# Tuning a nanobody against urease subunit gamma

This site on urease subunit gamma, from Pseudomonadota, poses a problem of mixed chemistry. Its largely helical surface sets acidic side chains beside arginines and hydrophobic patches, so a binder must accommodate both charges as well as nonpolar groups.

Target sequence: MDLRPFPFPLRQRGELLVDPRVEPRARLARGVKLNHPEAIALITDYVVEGARDGRSVADLMQAGAHVITKDQCMDGIPEMIHDVQVEATFPDGTKLVTVHHPIR

Starting nanobody (VHH): QVQLVESGGGLVQPGGSLRLSCAASRSISDAYYMGWYRQAPGKERESVASHYWPLNPVYADSVKGRFTISRDNAKNTVYLQMNSLKPEDTAVYYCTTRLRGERPASWGQGTQVTVSS

Backbone model:
Amino acid sequence: MDLRPFPFPLRQRGELLVDPRVEPRARLARGVKLNHPEAIALITDYVVEGARDGRSVADLMQAGAHVITKDQCMDGIPEMIHDVQVEATFPDGTKLVTVHHPIR
Amino acid sequence: QVQLVESGGGLVQPGGSLRLSCAASRSISDAYYMGWYRQAPGKERESVASHYWPLNPVYADSVKGRFTISRDNAKNTVYLQMNSLKPEDTAVYYCTTRLRGERPASWGQGTQVTVSS
């Protein structure tokens, strides 16, 4: 999962599978509360895209904890997610970014 | 590539306000990233405001509560509202945006903001 989250289950057509075309951003924009994989995906995507934009590891670690609030998530989700670790490609190489306590 | 033109900079007294505009040469409705950076003489460029829609916008601590990023998709324009300006805010301000999948982000040429009595 280097550049993008890949939620389990994989590419889905049945009731047990998540449709890969469902975009967590569209759900967030409609005001639907995020579930666990959706929250992880959005924070991960934030870090990945910020790295491509040349933002520093320190900036992304700090900012990544403020892009989603607990009111935007289903009950219990903030407490389930302690860290989000993302291996992201920066203009000068691949680096690990850890967002601690990402949902506040 | 999208072309970005900043405007609205100028000389303002401490405590004053300015609104910076960033006009895009084509639709930015697909842009998921909008940002403002600034660079003071002899310093590195720093992020002032960033917004990866539809996430919450994030501001540098030095400007939080005073600056607000926004956009008007109908006008293809990104804004930075700057209130309670301080001499430390003196810099060239750059607008940036990136459409999904494009690298690198597009940048404007910058607009000078000078806060001085």

All structures here are modelled, and every change in binding is a computer's estimate rather than a measurement. Numbering runs sequentially along each chain, not by an antibody scheme, and residues are the binder's unless marked as the target's. Each mutant is built on and compared with the incumbent, the best design so far.

## V58T

The binder with V58T is predicted to outbind the starting design. In CDR2, valine rests against target A63, while threonine also reaches target H66. A similarly sized but more polar side chain may suit that histidine. In CDR3, R100 gains salt bridges to target D45 and E49, which could also contribute. The swap is kept.

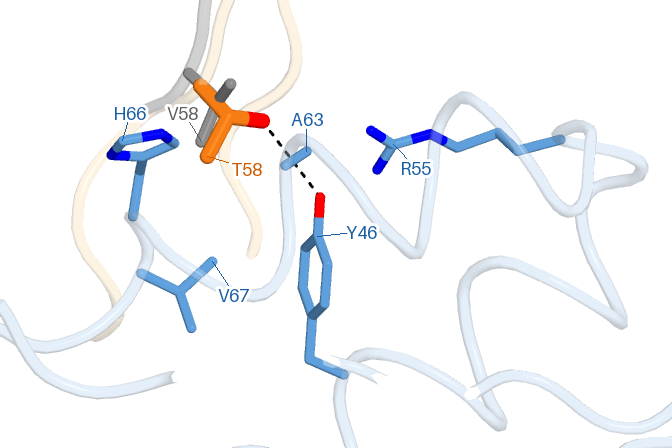
V58T beside target Y46, A63 and H66, with the old side chain gray, the new one orange and target residues blue. The close-ups each come from a single predicted structure, whose polar contacts are dashed; the text follows the consensus of the predictions, so the two can differ.

## S50L and W53Y

For the S50L and W53Y mutant, predicted affinity improves. Both lie in CDR2. Serine only grazes target R55, whereas leucine packs against it, plausibly using the arginine's hydrocarbon stem. Position 53 trades contact with target A29 for a backbone hydrogen bond to target R25. Neither swap can be credited alone, and both carry forward.

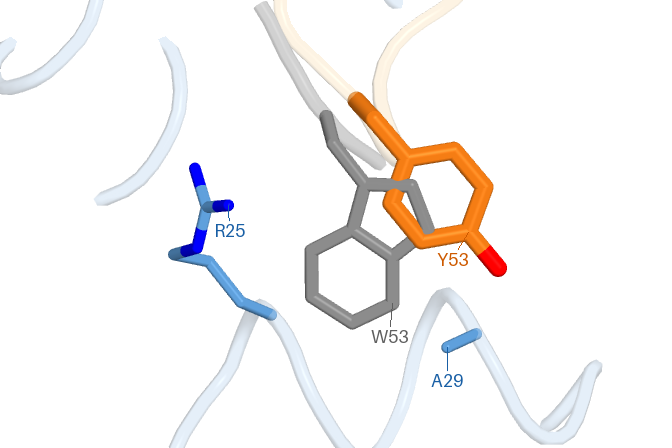
W53Y near target R25 and A29.

## P54L and R103K

Relative to the incumbent, P54L with R103K makes a much poorer predicted binder. In CDR2, proline sits against target R25, L28 and A29, and leucine loses target L28. In CDR3, R103 forms a salt bridge with target E49 and touches target R52, but lysine finds no steady partner. Either loss could matter, and both swaps are dropped.

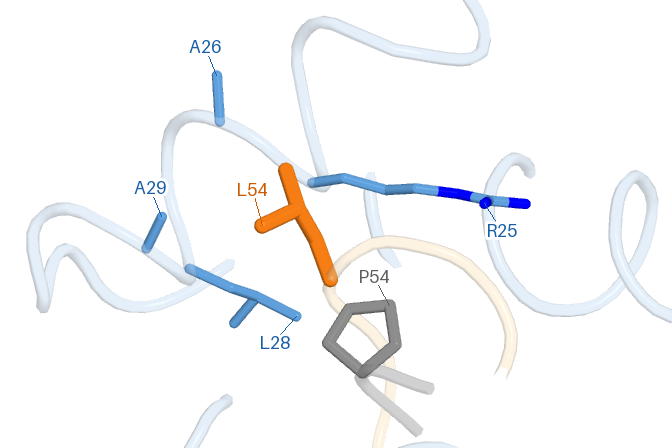
P54L among target R25, A26, L28 and A29.

## Y53P and P54A

Computed for Y53P with P54A: much weaker binding. Proline at 53 loses the backbone hydrogen bond to target R25, and alanine at 54 no longer reaches target L28 or A29. Moving the rigid ring one position may distort CDR2, where Y52 also loses its hydrogen bond to target D53. The incumbent stays.

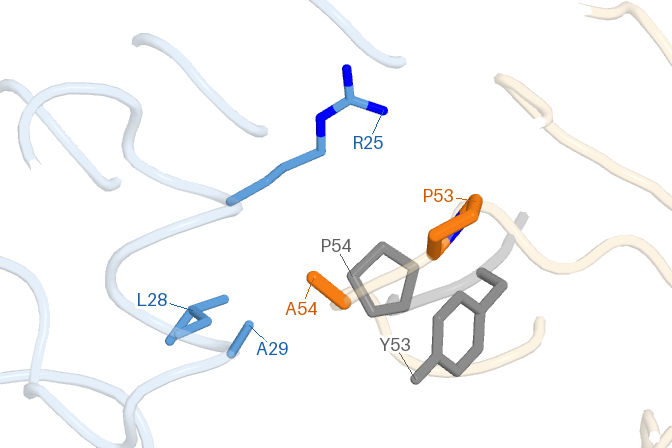
Y53P and P54A near target R25, L28 and A29.

## Y32N and P54I

Introduced into the incumbent, Y32N and P54I produce a large predicted loss in binding. In CDR1, Y32 hydrogen-bonds to target D45 and leans on target E49, while asparagine only hydrogen-bonds to the latter. Isoleucine retains proline's partners. The contacts explain little, though losing proline's backbone constraint may be costly. Neither swap is kept.

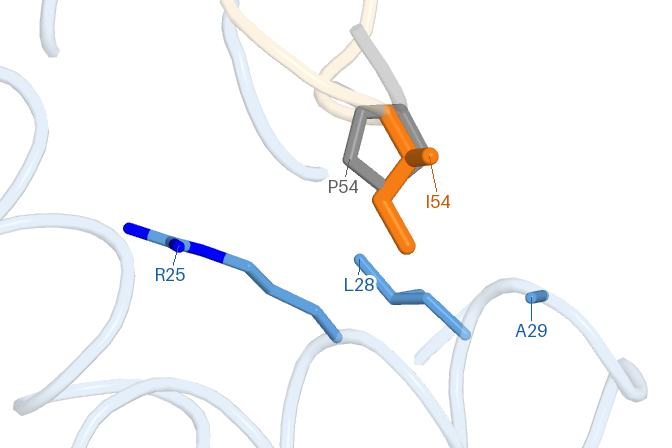
P54I against target R25, L28 and A29.

## Y32D and R103K

The binder with Y32D and R103K roughly matches the incumbent in predicted binding. Aspartate gives up tyrosine's contacts and puts negative charge near target E49. Lysine loses the salt bridge to that glutamate and remains near the positive target R52. These changes look unfavorable, so the contacts do not explain the tie. The incumbent is retained.

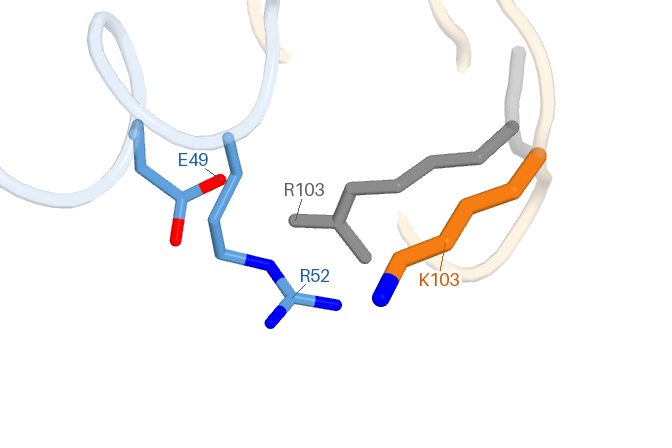
R103K near target E49 and R52.

## P54A

For the P54A mutant, predicted affinity declines sharply. Alanine keeps target R25 but loses target L28 and A29, and Y52 again loses its hydrogen bond to target D53. This lone swap shows that position 54 matters. Since larger side chains also appear only in losing mutants, proline probably supplies loop shape as well as packing. P54 stays.

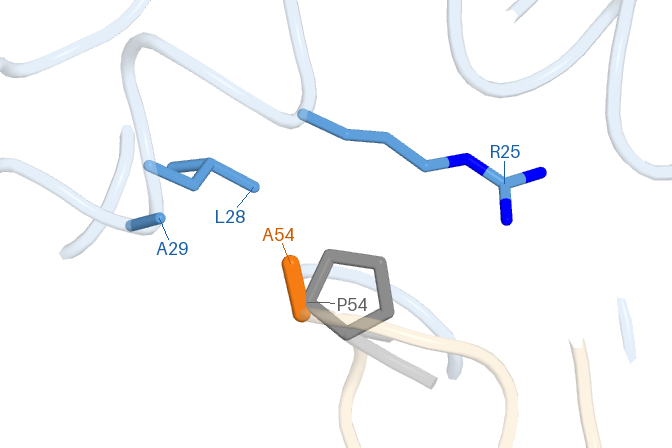
P54A facing target R25, L28 and A29.

## Y32A and Y33M

Relative to the incumbent, Y32A with Y33M makes a far better predicted binder. Alanine has no steady contact, and methionine only brushes target D53, against which Y33 packs. Meanwhile, Y52 gains packing on target E49 and G50, and R100 on target R25. Removing bulky CDR1 rings may let the other loops settle closer, although neither swap is tested alone. This mutant becomes the incumbent.

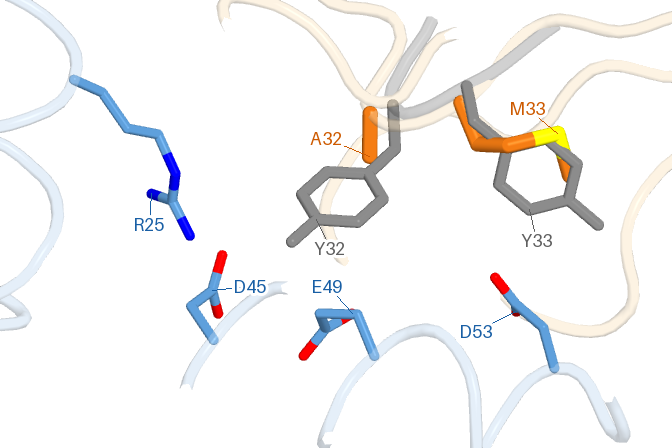
Y32A and Y33M with target R25, D45, E49 and D53.

## L50Y and N56P

Computed for L50Y with N56P: far weaker binding. Tyrosine keeps target R55 and adds target Y46 and D53, but the binder shifts position. In CDR2, N56 hydrogen-bonds to target Q72 and to the backbone of target V67. Proline loses these bonds and, lacking an amide hydrogen, cannot donate one. That may outweigh tyrosine's gains. Both swaps are discarded.

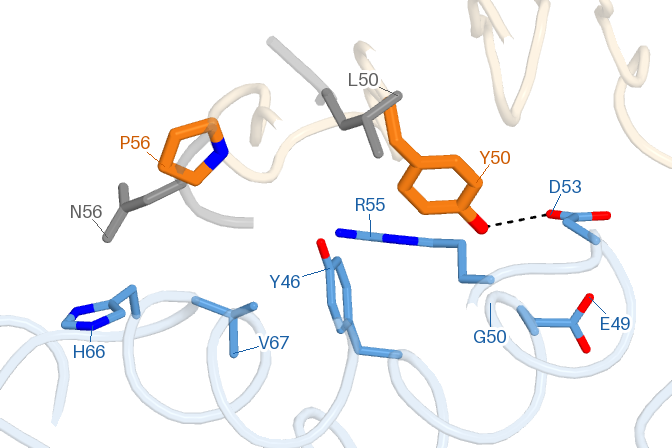
L50Y and N56P near target Y46, D53, R55 and V67.

## L55F and R98G

Introduced into the incumbent, L55F and R98G produce a steep drop in computed binding. In CDR2, phenylalanine keeps leucine's contacts with target L42, Y46, V67 and I68 and adds target L28. In CDR3, glycine removes R98's salt bridges to target E49 and D53. The lost charge pairing seems the likelier cause, though crowding by phenylalanine remains possible. Neither is adopted.

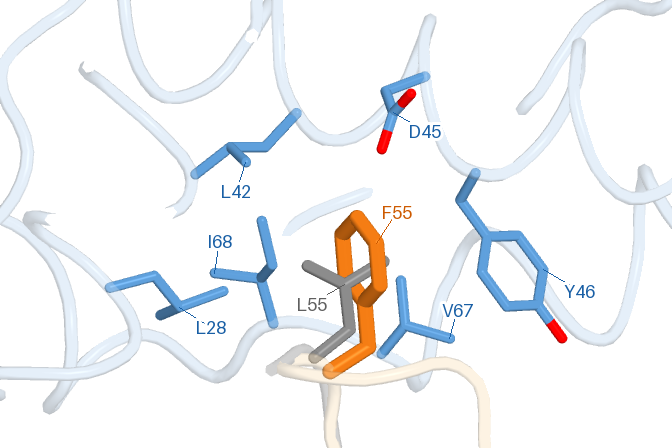
L55F among target L28, L42, Y46, V67 and I68.

## M33R and L50S

The binder with M33R and L50S is predicted to underperform the incumbent badly. Arginine turns a glancing contact into salt bridges with target E49 and D53, and serine replaces packing on target R55 with hydrogen bonds to it and target Y46. However, Y52 loses its packing on target E49, G50 and R55, which the new polar contacts apparently cannot repay. The incumbent stands.

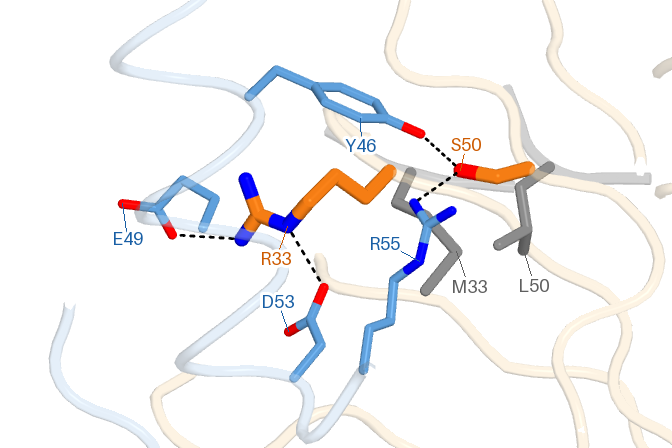
M33R and L50S near target Y46, E49, D53 and R55.

## R98L and R103Q

For the R98L and R103Q mutant, modelled affinity falls steeply. In the incumbent, both arginines form salt bridges with target E49 and D53. Their neutral replacements hardly touch the target, probably leaving this acidic patch without countercharge. Both arginines stay.

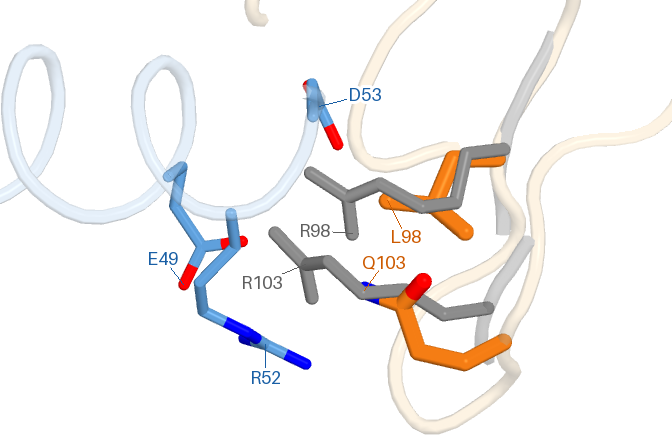
R98L and R103Q near target E49, R52 and D53.

## N56A and T58A

Relative to the incumbent, N56A with T58A makes a much weaker predicted binder. A56 still touches target V67 but loses all of asparagine's hydrogen bonds, and A58 leaves target A63 and H66. R103 also loses its salt bridges, suggesting that trimming this edge unsettles the wider interface. Neither swap carries forward.

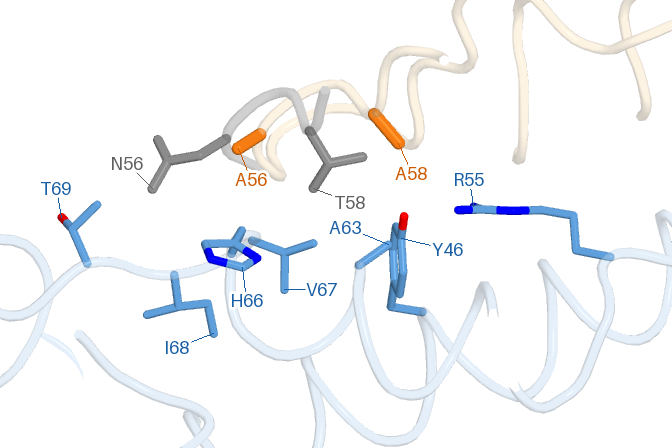
N56A and T58A near target A63, H66 and V67.

## Y53V and N56L

Computed for Y53V with N56L: essentially unaltered binding. Y53 only skims the target in this incumbent, so valine has little to lose. Leucine drops asparagine's side-chain hydrogen bonds but keeps the packing and backbone-to-backbone bond with target V67. Those may be enough, unless the swaps offset each other. The incumbent remains.

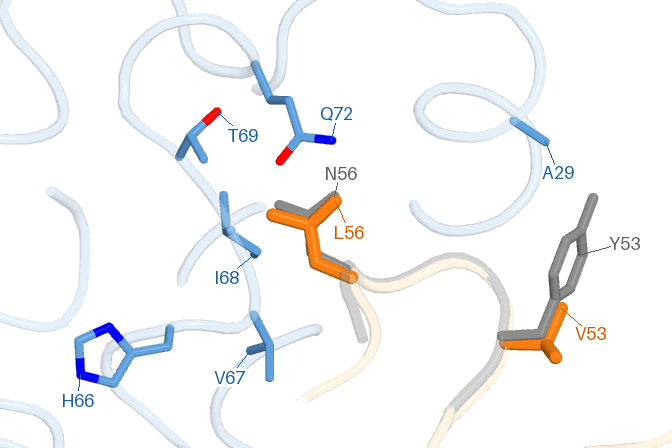
Y53V and N56L with target A29, V67 and Q72.

## N56Y

Introduced into the incumbent, N56Y produces a predicted loss in binding. Like leucine, tyrosine keeps the backbone bond and packing with target V67 while losing the side-chain hydrogen bonds, including that to target Q72. Contacts therefore do not distinguish the two, though the larger ring may fit less comfortably. N56 stays.

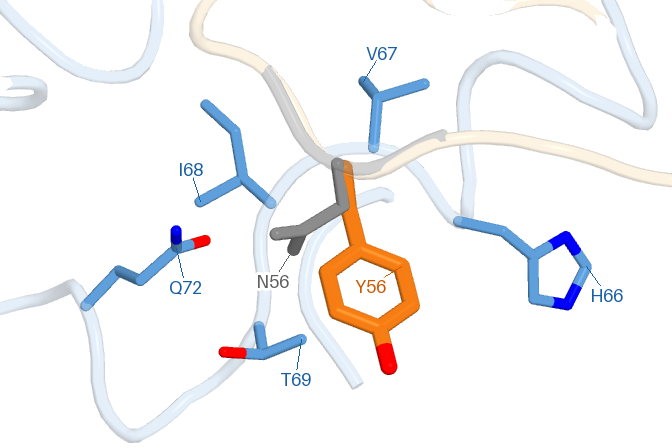
N56Y beside target H66, V67, I68 and Q72.

## R98N

The binder with R98N is expected to underperform the incumbent. Asparagine offers a hydrogen bond to target D53 in place of salt bridges to target E49 and D53. Together with the glycine and leucine mutants, this lone swap suggests that the acidic patch prefers a long, positive side chain here. R98 is retained.

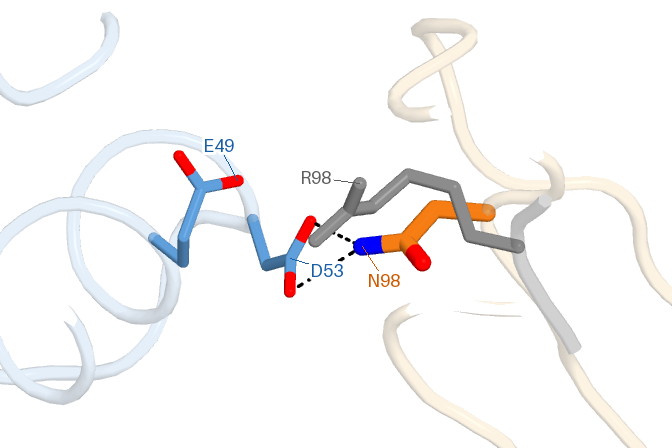
R98N facing target E49 and D53.

## L55E

For the L55E mutant, predicted affinity declines sharply. Glutamate keeps target V67 but loses target L42, Y46 and I68, and brings negative charge near target D45. Lost hydrophobic packing and charge repulsion probably both contribute. The swap is rejected.

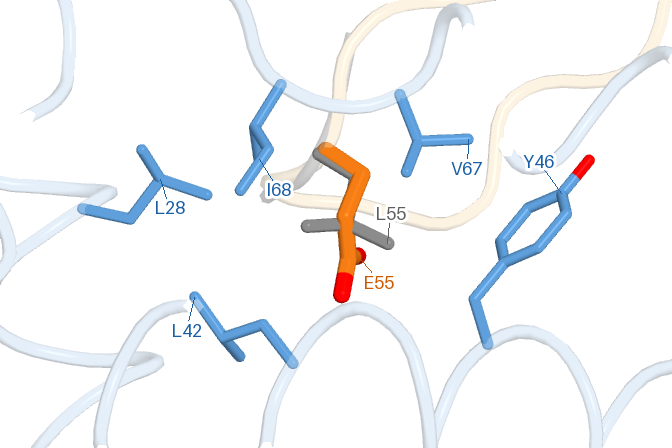
L55E among target L28, L42, Y46, V67 and I68.

## The best design

The best design carries Y32A, Y33M, S50L, W53Y and V58T. It is predicted to bind far better than the start, with a confidently modelled interface.

Final sequence: QVQLVESGGGLVQPGGSLRLSCAASRSISDAAMMGWYRQAPGKERESVALHYYPLNPTYADSVKGRFTISRDNAKNTVYLQMNSLKPEDTAVYYCTTRLRGERPASWGQGTQVTVSS

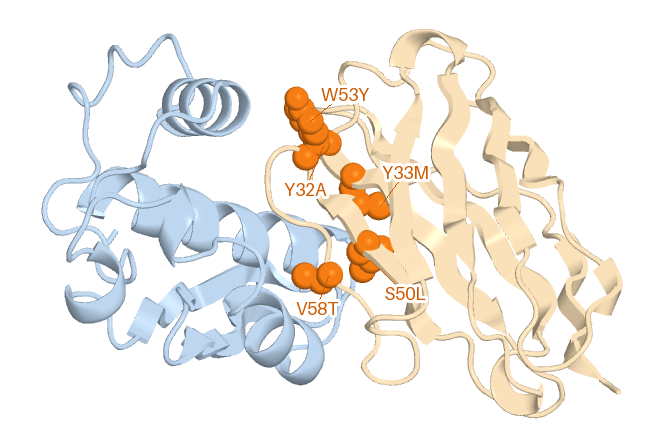
The final complex, with the target pale blue, the binder pale orange and side chains that differ from the start as orange spheres.

## What this target wants

The predictions favor an interface carried by CDR2. They call for proline at 54 against target R25, L28 and A29, and hydrophobic leucine at 55 against target L42, Y46, V67 and I68. Position 56 does best keeping its backbone bond to target V67, with asparagine or possibly leucine. Threonine beats valine at 58. L50 packs on target R55, and Y52, never swapped, spans target Y46 to R55.

In CDR3, the predictions favor arginine at 98 for target E49 and D53. R103 joins it, although one mutant with lysine there holds level. In CDR1, they prefer alanine and methionine to the paired tyrosines at 32 and 33.

They argue against replacing P54, putting an acid at 55, neutralizing R98, placing tyrosine at 56, or adding polar contacts at the expense of Y52's packing.